The target is a putative hydrolase of the HAD superfamily from Umboniibacter, and the sequence used here may be just one domain of the protein.

Target sequence: MNSIKLVAFDLDDTLWDGAAVLAHAETKTFEWMQTHHPDVASCWSIESLKSLRKSMISPQLDYALQLTESRQRSFASAAAQVGYNQGDATDFAAMAIEVFLQARSEVELFSGVEELLNDLSTSFTLASISNGNCRVHTTPIGKYFDLSVSAEEIGAAKPDSGMLSHCQQSLNLSPSECILVGDSDFYDGQAARAAGWHFIHYDVNGLPLERTINNLAQLPEAIGTFCHSDETR

The binder is a nanobody (VHH) of 116 residues, numbered sequentially along the chain rather than by an antibody scheme.

Starting sequence: QVQLQESGGGLVQAGGSLRLSCVASGRIPTTISYVWFRQAPGKERKFVAAIGEAMILSAESVKGRFTISRDNAKNTVHLQMNSLKPEDTAVYYCHSESTAEYHKYWGKGTQVTVSS

Here is the predicted structure of the unmutated complex.
Amino acid sequence: MNSIKLVAFDLDDTLWDGAAVLAHAETKTFEWMQTHHPDVASCWSIESLKSLRKSMISPQLDYALQLTESRQRSFASAAAQVGYNQGDATDFAAMAIEVFLQARSEVELFSGVEELLNDLSTSFTLASISNGNCRVHTTPIGKYFDLSVSAEEIGAAKPDSGMLSHCQQSLNLSPSECILVGDSDFYDGQAARAAGWHFIHYDVNGLPLERTINNLAQLPEAIGTFCHSDETR
Amino acid sequence: QVQLQESGGGLVQAGGSLRLSCVASGRIPTTISYVWFRQAPGKERKFVAAIGEAMILSAESVKGRFTISRDNAKNTVHLQMNSLKPEDTAVYYCHSESTAEYHKYWGKGTQVTVSS
Repeated sequence: MNSIKLVAFDLDDTLWDGAAVLAHAETKTFEWMQTHHPDVASCWSIESLKSLRKSMISPQLDYALQLTESRQRSFASAAAQVGYNQGDATDFAAMAIEVFLQARSEVELFSGVEELLNDLSTSFTLASISNGNCRVHTTPIGKYFDLSVSAEEIGAAKPDSGMLSHCQQSLNLSPSECILVGDSDFYDGQAARAAGWHFIHYDVNGLPLERTINNLAQLPEAIGTFCHSDETR
Repeated sequence: QVQLQESGGGLVQAGGSLRLSCVASGRIPTTISYVWFRQAPGKERKFVAAIGEAMILSAESVKGRFTISRDNAKNTVHLQMNSLKPEDTAVYYCHSESTAEYHKYWGKGTQVTVSS
């Protein structure tokens, strides 16, 4: 009854370096602009586009719920400011956001991640639960997740528990059967506590918190402690 | 990168108050959340309070006594600690995260000691 059935994963900074893939996506998108829209690229830089996007973030909505939309709007605004009419600016933004999202999903997995997920998938249902906008199905590990949810899709971002509750309800599980693995005690840990899930903190470089591992290879053993505790106590 | 500097710790009698501050400097992310943790001697770090763009969270043990706030113009977060108890004695650490830019940083901590 208290056995673990679901192991859900945060993505950025848990399975790959989030800052690196974001920088990669920004670079690839700007290179695309230089090639296909040099009139836009000559008036902007990666840094000035970041500033433009910041100005277009709605204060009424959690940032994680407007990642894609705010970036697409910033691309449309950037094109409009260099003289594109509304139709051309909209078309430019639609293409630029696709370039960005494709590159944003070109992740470099941490060592051993694919092997770990393959092994865990033989014993557990796996899910991904992310505040980010990675297209999980296009990554080498998308095939291991029975369910992948994002904050933008659900309309709720960690530390809110809405994505966790969605996964739990979709799979007809109790909270005590679910683990979230993530790198952030604030975002992942609080979401798990609010949902009544178990939480395993992964942090290679941080100070240890309760139930922290610093190597993903430790994960099968860490998961096992919940099963043994329930059976013997 | 981002550097976090805590201040405002010290020695106080039970029932007293302290105000902790944490100033962030360097390349500040577009969006940033701040978290206070504390670590009592020989214990693991524990969550105290957090403030994001739209939400505030507090541990049950400090609700009603501790208030977190932020001044975005100065990149500063504060923890107002009232009705202090000896069990609040700990090193208090400022932590920052960004959901969009994947930065995580820790301050060096500030000691709070509450005498009975």

The site is formed mostly by helices and loops. On the target, the starting nanobody meets the aromatic residues Y63, F186 and Y187, the acidic D12 and D183, the basic K54, and a small nonpolar patch at G18, A19 and L22. All three CDRs take part, as does the framework.

Every structure and change in binding described here is predicted, not measured. Each round is compared with the parent sequence, the best design up to that point.

## Round 1: positions 57 and 99

The substitutions L to Y at position 57, in CDR2, and T to F at position 99, in CDR3, together rank better. Y57 lies against the target's P159, F186 and Q190, as the leucine did. The threonine touched only the target's Y187, whereas F99 also reaches Y63, A64, L67 and N131.

Aromatic rings plausibly suit these largely nonpolar surfaces, but the round cannot apportion credit between them. Both enter the parent sequence.

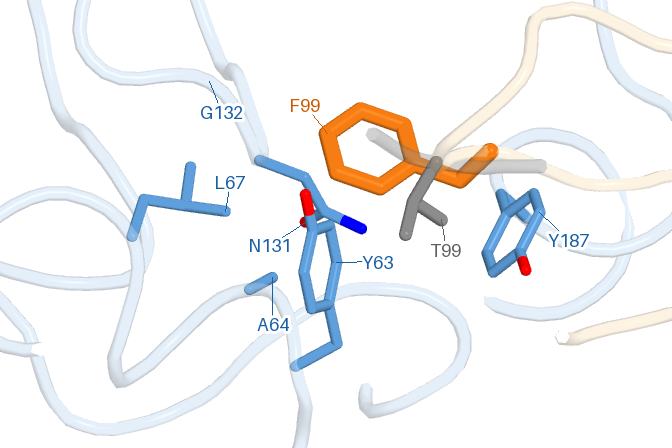
T to F at position 99, with the old side chain in gray, the new one in orange and target residues, including Y63, L67 and Y187, in blue. Each close-up shows one of several predicted models, with close polar atoms joined by dashes; the text follows the consensus of the predictions, so the two can differ.

## Round 2: position 30

In CDR1, T to D at position 30 is predicted to boost binding. The threonine only grazed the target's K54, while the aspartate forms a salt bridge with it. Supplying a negative charge beside this lysine is the likely benefit, and D30 is kept.

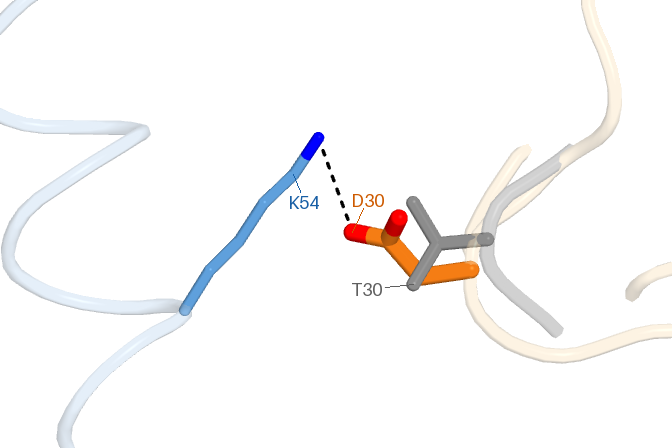
T to D at position 30, beside the target's K54.

## Round 3: position 102

The substitution Y to L at position 102, in CDR3, ranks lower. The tyrosine hydrogen-bonds to the target's D12 and rests against G18, A19 and L22. Leucine has no hydroxyl and retains only G18 and A19. In this version of the loop, it seems to give up a polar contact without covering the whole nonpolar patch. The parent sequence is unchanged.

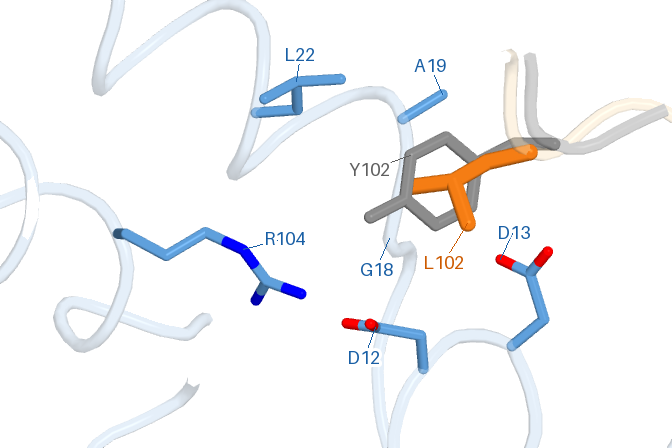
Y to L at position 102, with target residues including D12, G18, A19 and L22.

## Round 4: positions 33 and 52

The calculation favors the pairing of S to T at position 33, in CDR1, with G to E at position 52, in CDR2. T33 keeps the serine's contact with the target's F186 and adds a hydrogen bond to Y187. Where glycine merely brushed F186, E52 leans against Y187 and also hydrogen-bonds to it.

These bonds may outweigh the drawback of placing E52 near the target's negatively charged D62. Both substitutions are carried forward, their separate contributions unknown.

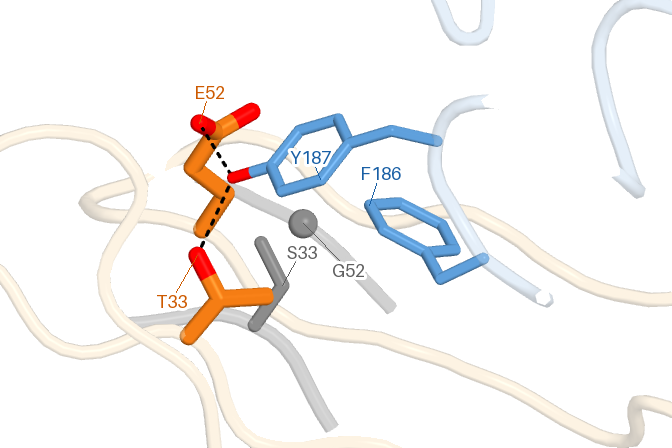
S to T at position 33 and G to E at position 52, with the target's F186 and Y187.

## Round 5: position 99

With F to S at position 99, the design ranks about the same. The ring's contacts with the target's Y63, A64, L67, N131 and Y187 disappear, and serine finds no lasting partner. The contacts do not explain why this costs so little, a reminder that a well-connected side chain can be dispensable. F99 stays.

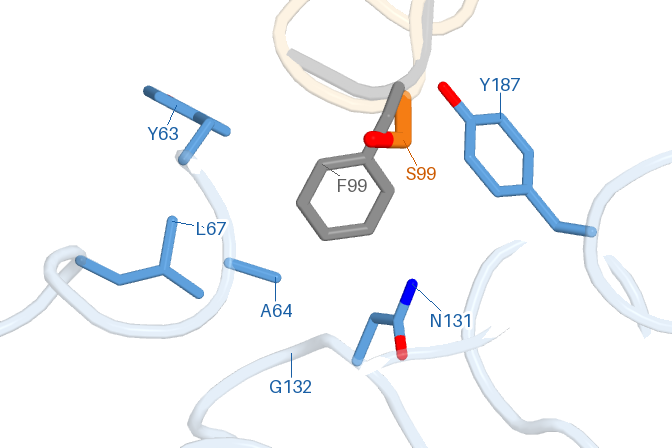
F to S at position 99, with target residues including Y63, L67 and Y187.

## Round 6: position 104

Changing K to N at position 104, in CDR3, is predicted to diminish binding greatly. The lysine forms a salt bridge with the target's D183 and a hydrogen bond to that residue's backbone. Asparagine, shorter and uncharged, makes no stable contact with the target. This acidic spot appears to need the reach and positive charge of lysine, which is retained.

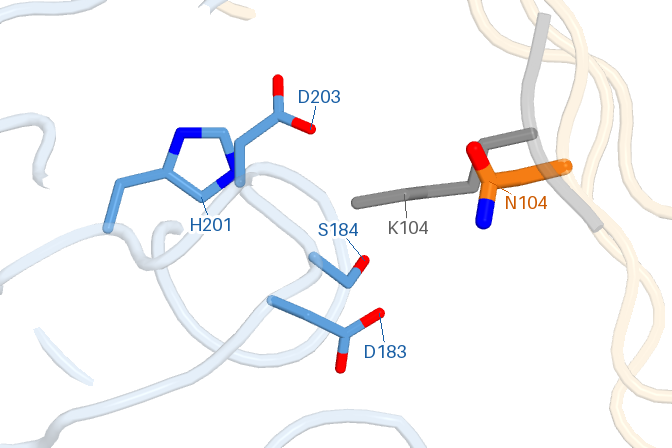
K to N at position 104, with the target's D183, S184, H201 and D203.

## Round 7: position 100

A design carrying A to D at position 100, in CDR3, ranks higher. It trades the alanine's contact with the target's Y63 for a salt bridge to K54, while the binder's D30 loses its own bridge to that lysine.

Elsewhere, the binder's T33 and E97 lose hydrogen bonds, and framework residue E44 gains one to the target's T212. The improvement may therefore reflect a wider adjustment as well as the new charge pair. D100 joins the parent sequence.

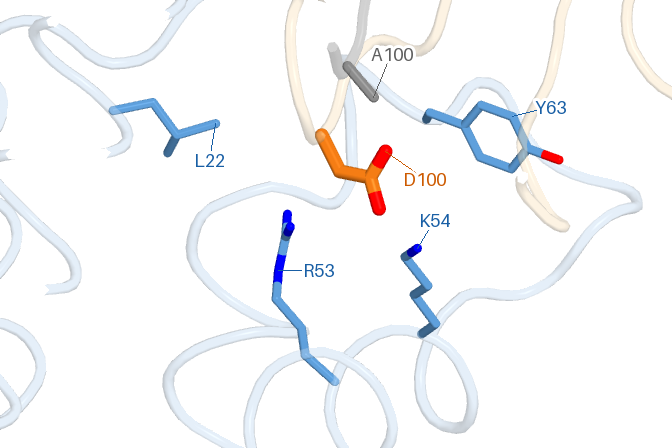
A to D at position 100, with the target's L22, R53, K54 and Y63.

## Round 8: position 52

The substitution E to Q at position 52 ranks worse. Glutamine removes the negative charge near the target's D62 and hydrogen-bonds to Y187, which the glutamate does not do in this parent sequence. Both changes look helpful, so the contacts leave the result unexplained. E52 remains.

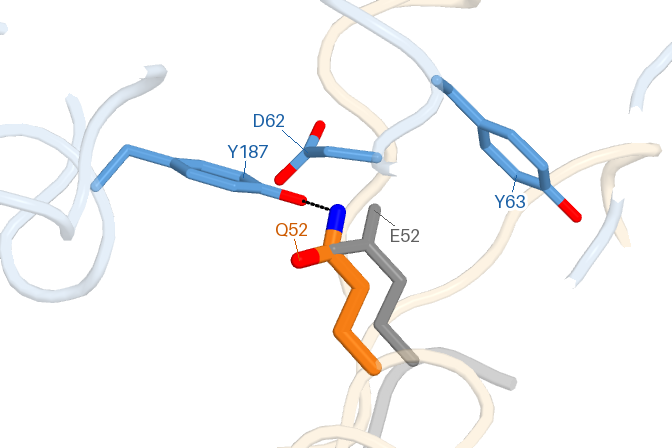
E to Q at position 52, with the target's D62, Y63 and Y187.

## Round 9: positions 97 and 102

Two CDR3 substitutions, E to F at position 97 and Y to D at position 102, are strongly disfavored by the calculation. In the parent sequence, E97 sits against the target's Y187, and Y102 hydrogen-bonds to D12 and R104 while covering G18, A19 and L22. The variant cannot be placed reliably on the target, so its contacts are unknown.

An aspartate might be repelled by the target's D12, or a phenylalanine might crowd Y187. Neither can be blamed alone, and both are dropped.

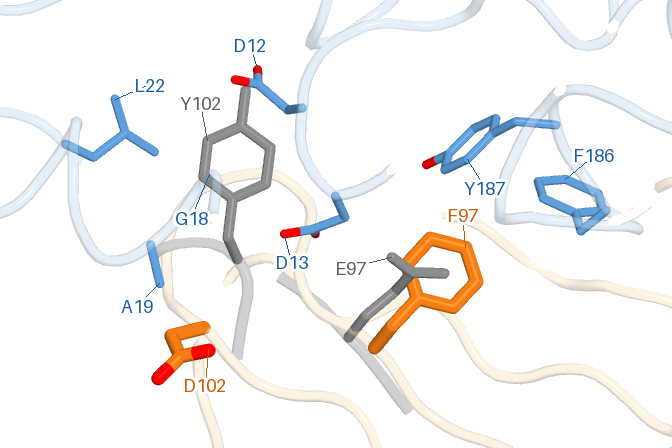
E to F at position 97 and Y to D at position 102, with target residues including D12, L22 and Y187.

## Round 10: position 100

Lengthening the side chain, D to E at position 100, ranks lower. The glutamate leaves the target's K54 to form salt bridges with R53 and R71 and a hydrogen bond with Y63. The binder's D30 recovers its bridge to K54, but E44 loses contact with the target's L209 and T212.

The extra methylene may shift the binder enough to cancel the local gains. D100 is retained.

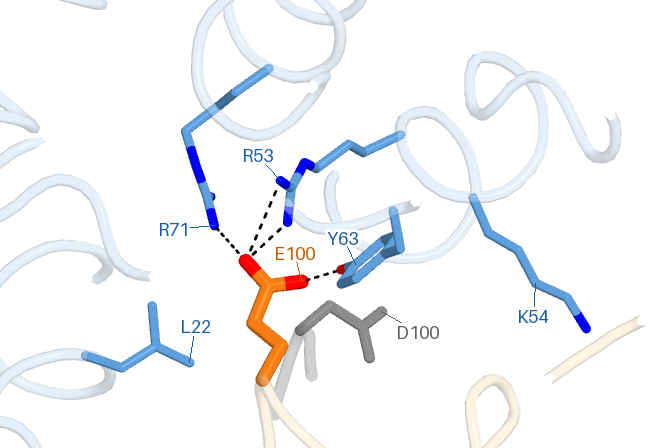
D to E at position 100, with target residues including R53, K54, Y63 and R71.

## Round 11: position 101

Shortening the neighboring CDR3 side chain, E to D at position 101, ranks better. The glutamate formed a salt bridge with the target's K54, whereas the aspartate only skims A19, L22 and K50. Meanwhile, the binder's D30 comes into contact with K54.

A lost salt bridge is no obvious source of improvement, although the shorter residue might ease crowding of acidic groups around the lysine. D101 is carried forward.

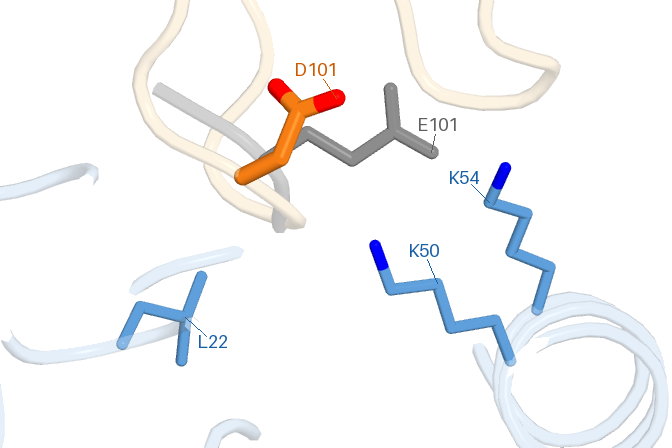
E to D at position 101, with the target's L22, K50 and K54.

## Round 12: position 102

Tried in the current parent sequence, Y to L at position 102 is favored by the calculation. The tyrosine's hydrogen bonds to the target's D12 and R104 are lost, but the leucine now reaches L22 as well as G18 and A19.

In round 3 the same substitution missed L22 and ranked lower. Positions 33, 52, 100 and 101 have changed since then, perhaps seating the loop so that leucine fits the whole patch. L102 is adopted.

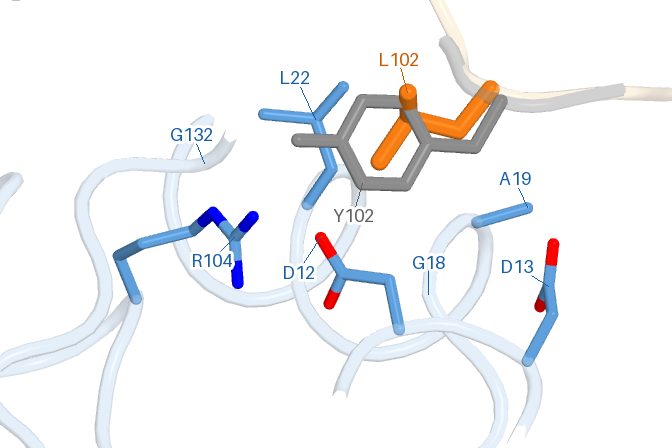
Y to L at position 102, with target residues including D12, A19, L22 and R104.

## Round 13: position 57

The substitution Y to F at position 57 leaves the ranking essentially unchanged. Either ring lies against the target's P159 and F186, which suggests that the hydroxyl adds little. The parent sequence keeps Y57.

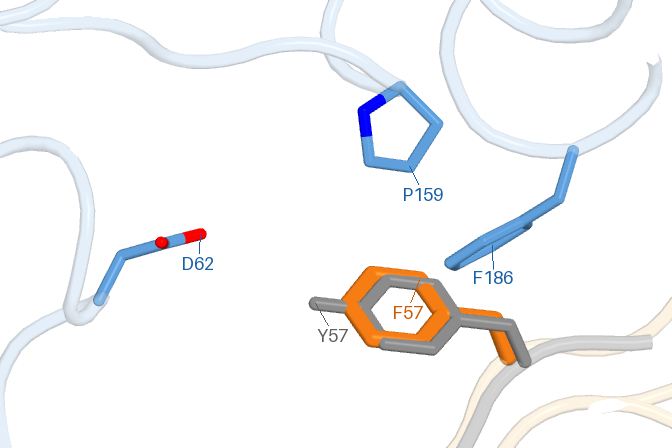
Y to F at position 57, with the target's D62, P159 and F186.

## Round 14: position 50

In CDR2, A to P at position 50 ranks far worse. Proline touches the target's F186 as alanine did, but the binder's framework residue F37 loses contact with D185 and F186. Proline restricts the backbone and lacks an amide hydrogen, so it may distort this part of the nanobody. A50 stays.

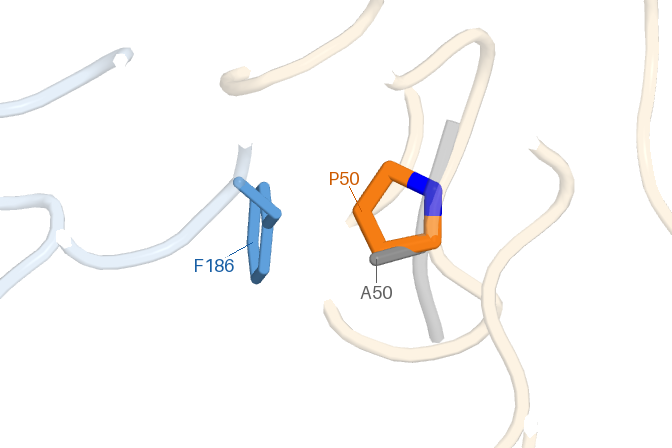
A to P at position 50, beside the target's F186.

## Round 15: position 52

On this parent sequence, E to Q at position 52 is neither favored nor disfavored. The glutamate hydrogen-bonds to the target's Y187 despite the nearby charge of D62. Glutamine instead rests against Y63 and hydrogen-bonds to its backbone, possibly an even trade. As in round 8, removing the charge brings no predicted gain, and E52 is kept.

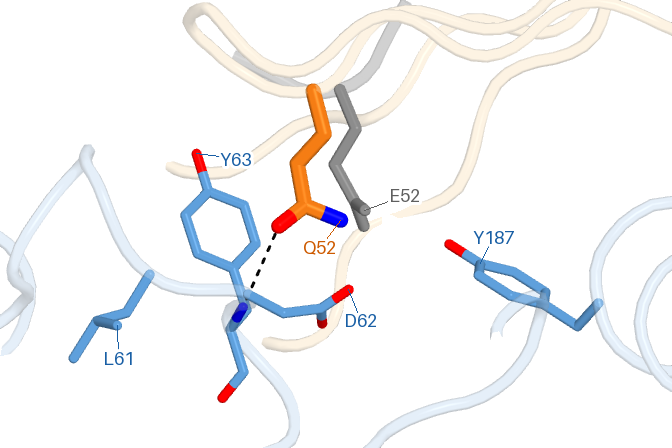
E to Q at position 52, with the target's L61, D62, Y63 and Y187.

## The final design

The best design is that of round 12, which ranks far better than the start and has a confidently predicted interface. It carries the substitutions that introduced D30, T33, E52, Y57, F99, D100, D101 and L102.

Final sequence: QVQLQESGGGLVQAGGSLRLSCVASGRIPDTITYVWFRQAPGKERKFVAAIEEAMIYSAESVKGRFTISRDNAKNTVHLQMNSLKPEDTAVYYCHSESFDDLHKYWGKGTQVTVSS

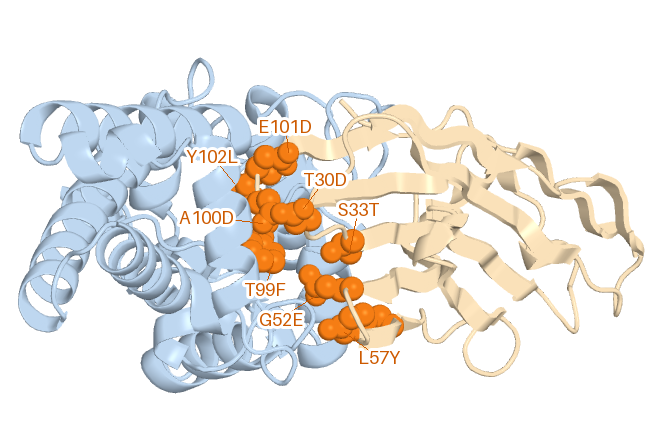
The final complex, with the target in pale blue, the binder in pale orange and side chains that differ from the start as orange spheres.

## What the predictions favor

The clearest preference is for lysine at binder position 104, which in the final model pairs with the target's D13 and D183. Around the target's K54, the predictions favor short acidic side chains, with aspartate preferred to threonine at binder position 30 and to glutamate at 100 and 101. The individual salt bridges shift between models, and in the final one it is the binder's E53 that pairs with K54.

The target's F186 is enclosed by the binder's V35, F37, F47, A50 and Y57, and either tyrosine or phenylalanine serves at 57. Beside the target's Y187, the favored design has glutamate at binder positions 52 and 97. Leucine at 102 suits the target's G18, A19 and L22, but is favored only in the later background. Position 99 tolerates serine as well as phenylalanine.

The predictions argue against asparagine at 104, proline at 50, and the combination of phenylalanine at 97 with aspartate at 102. They also favor testing each substitution in its current surroundings, since added contacts do not always improve the ranking.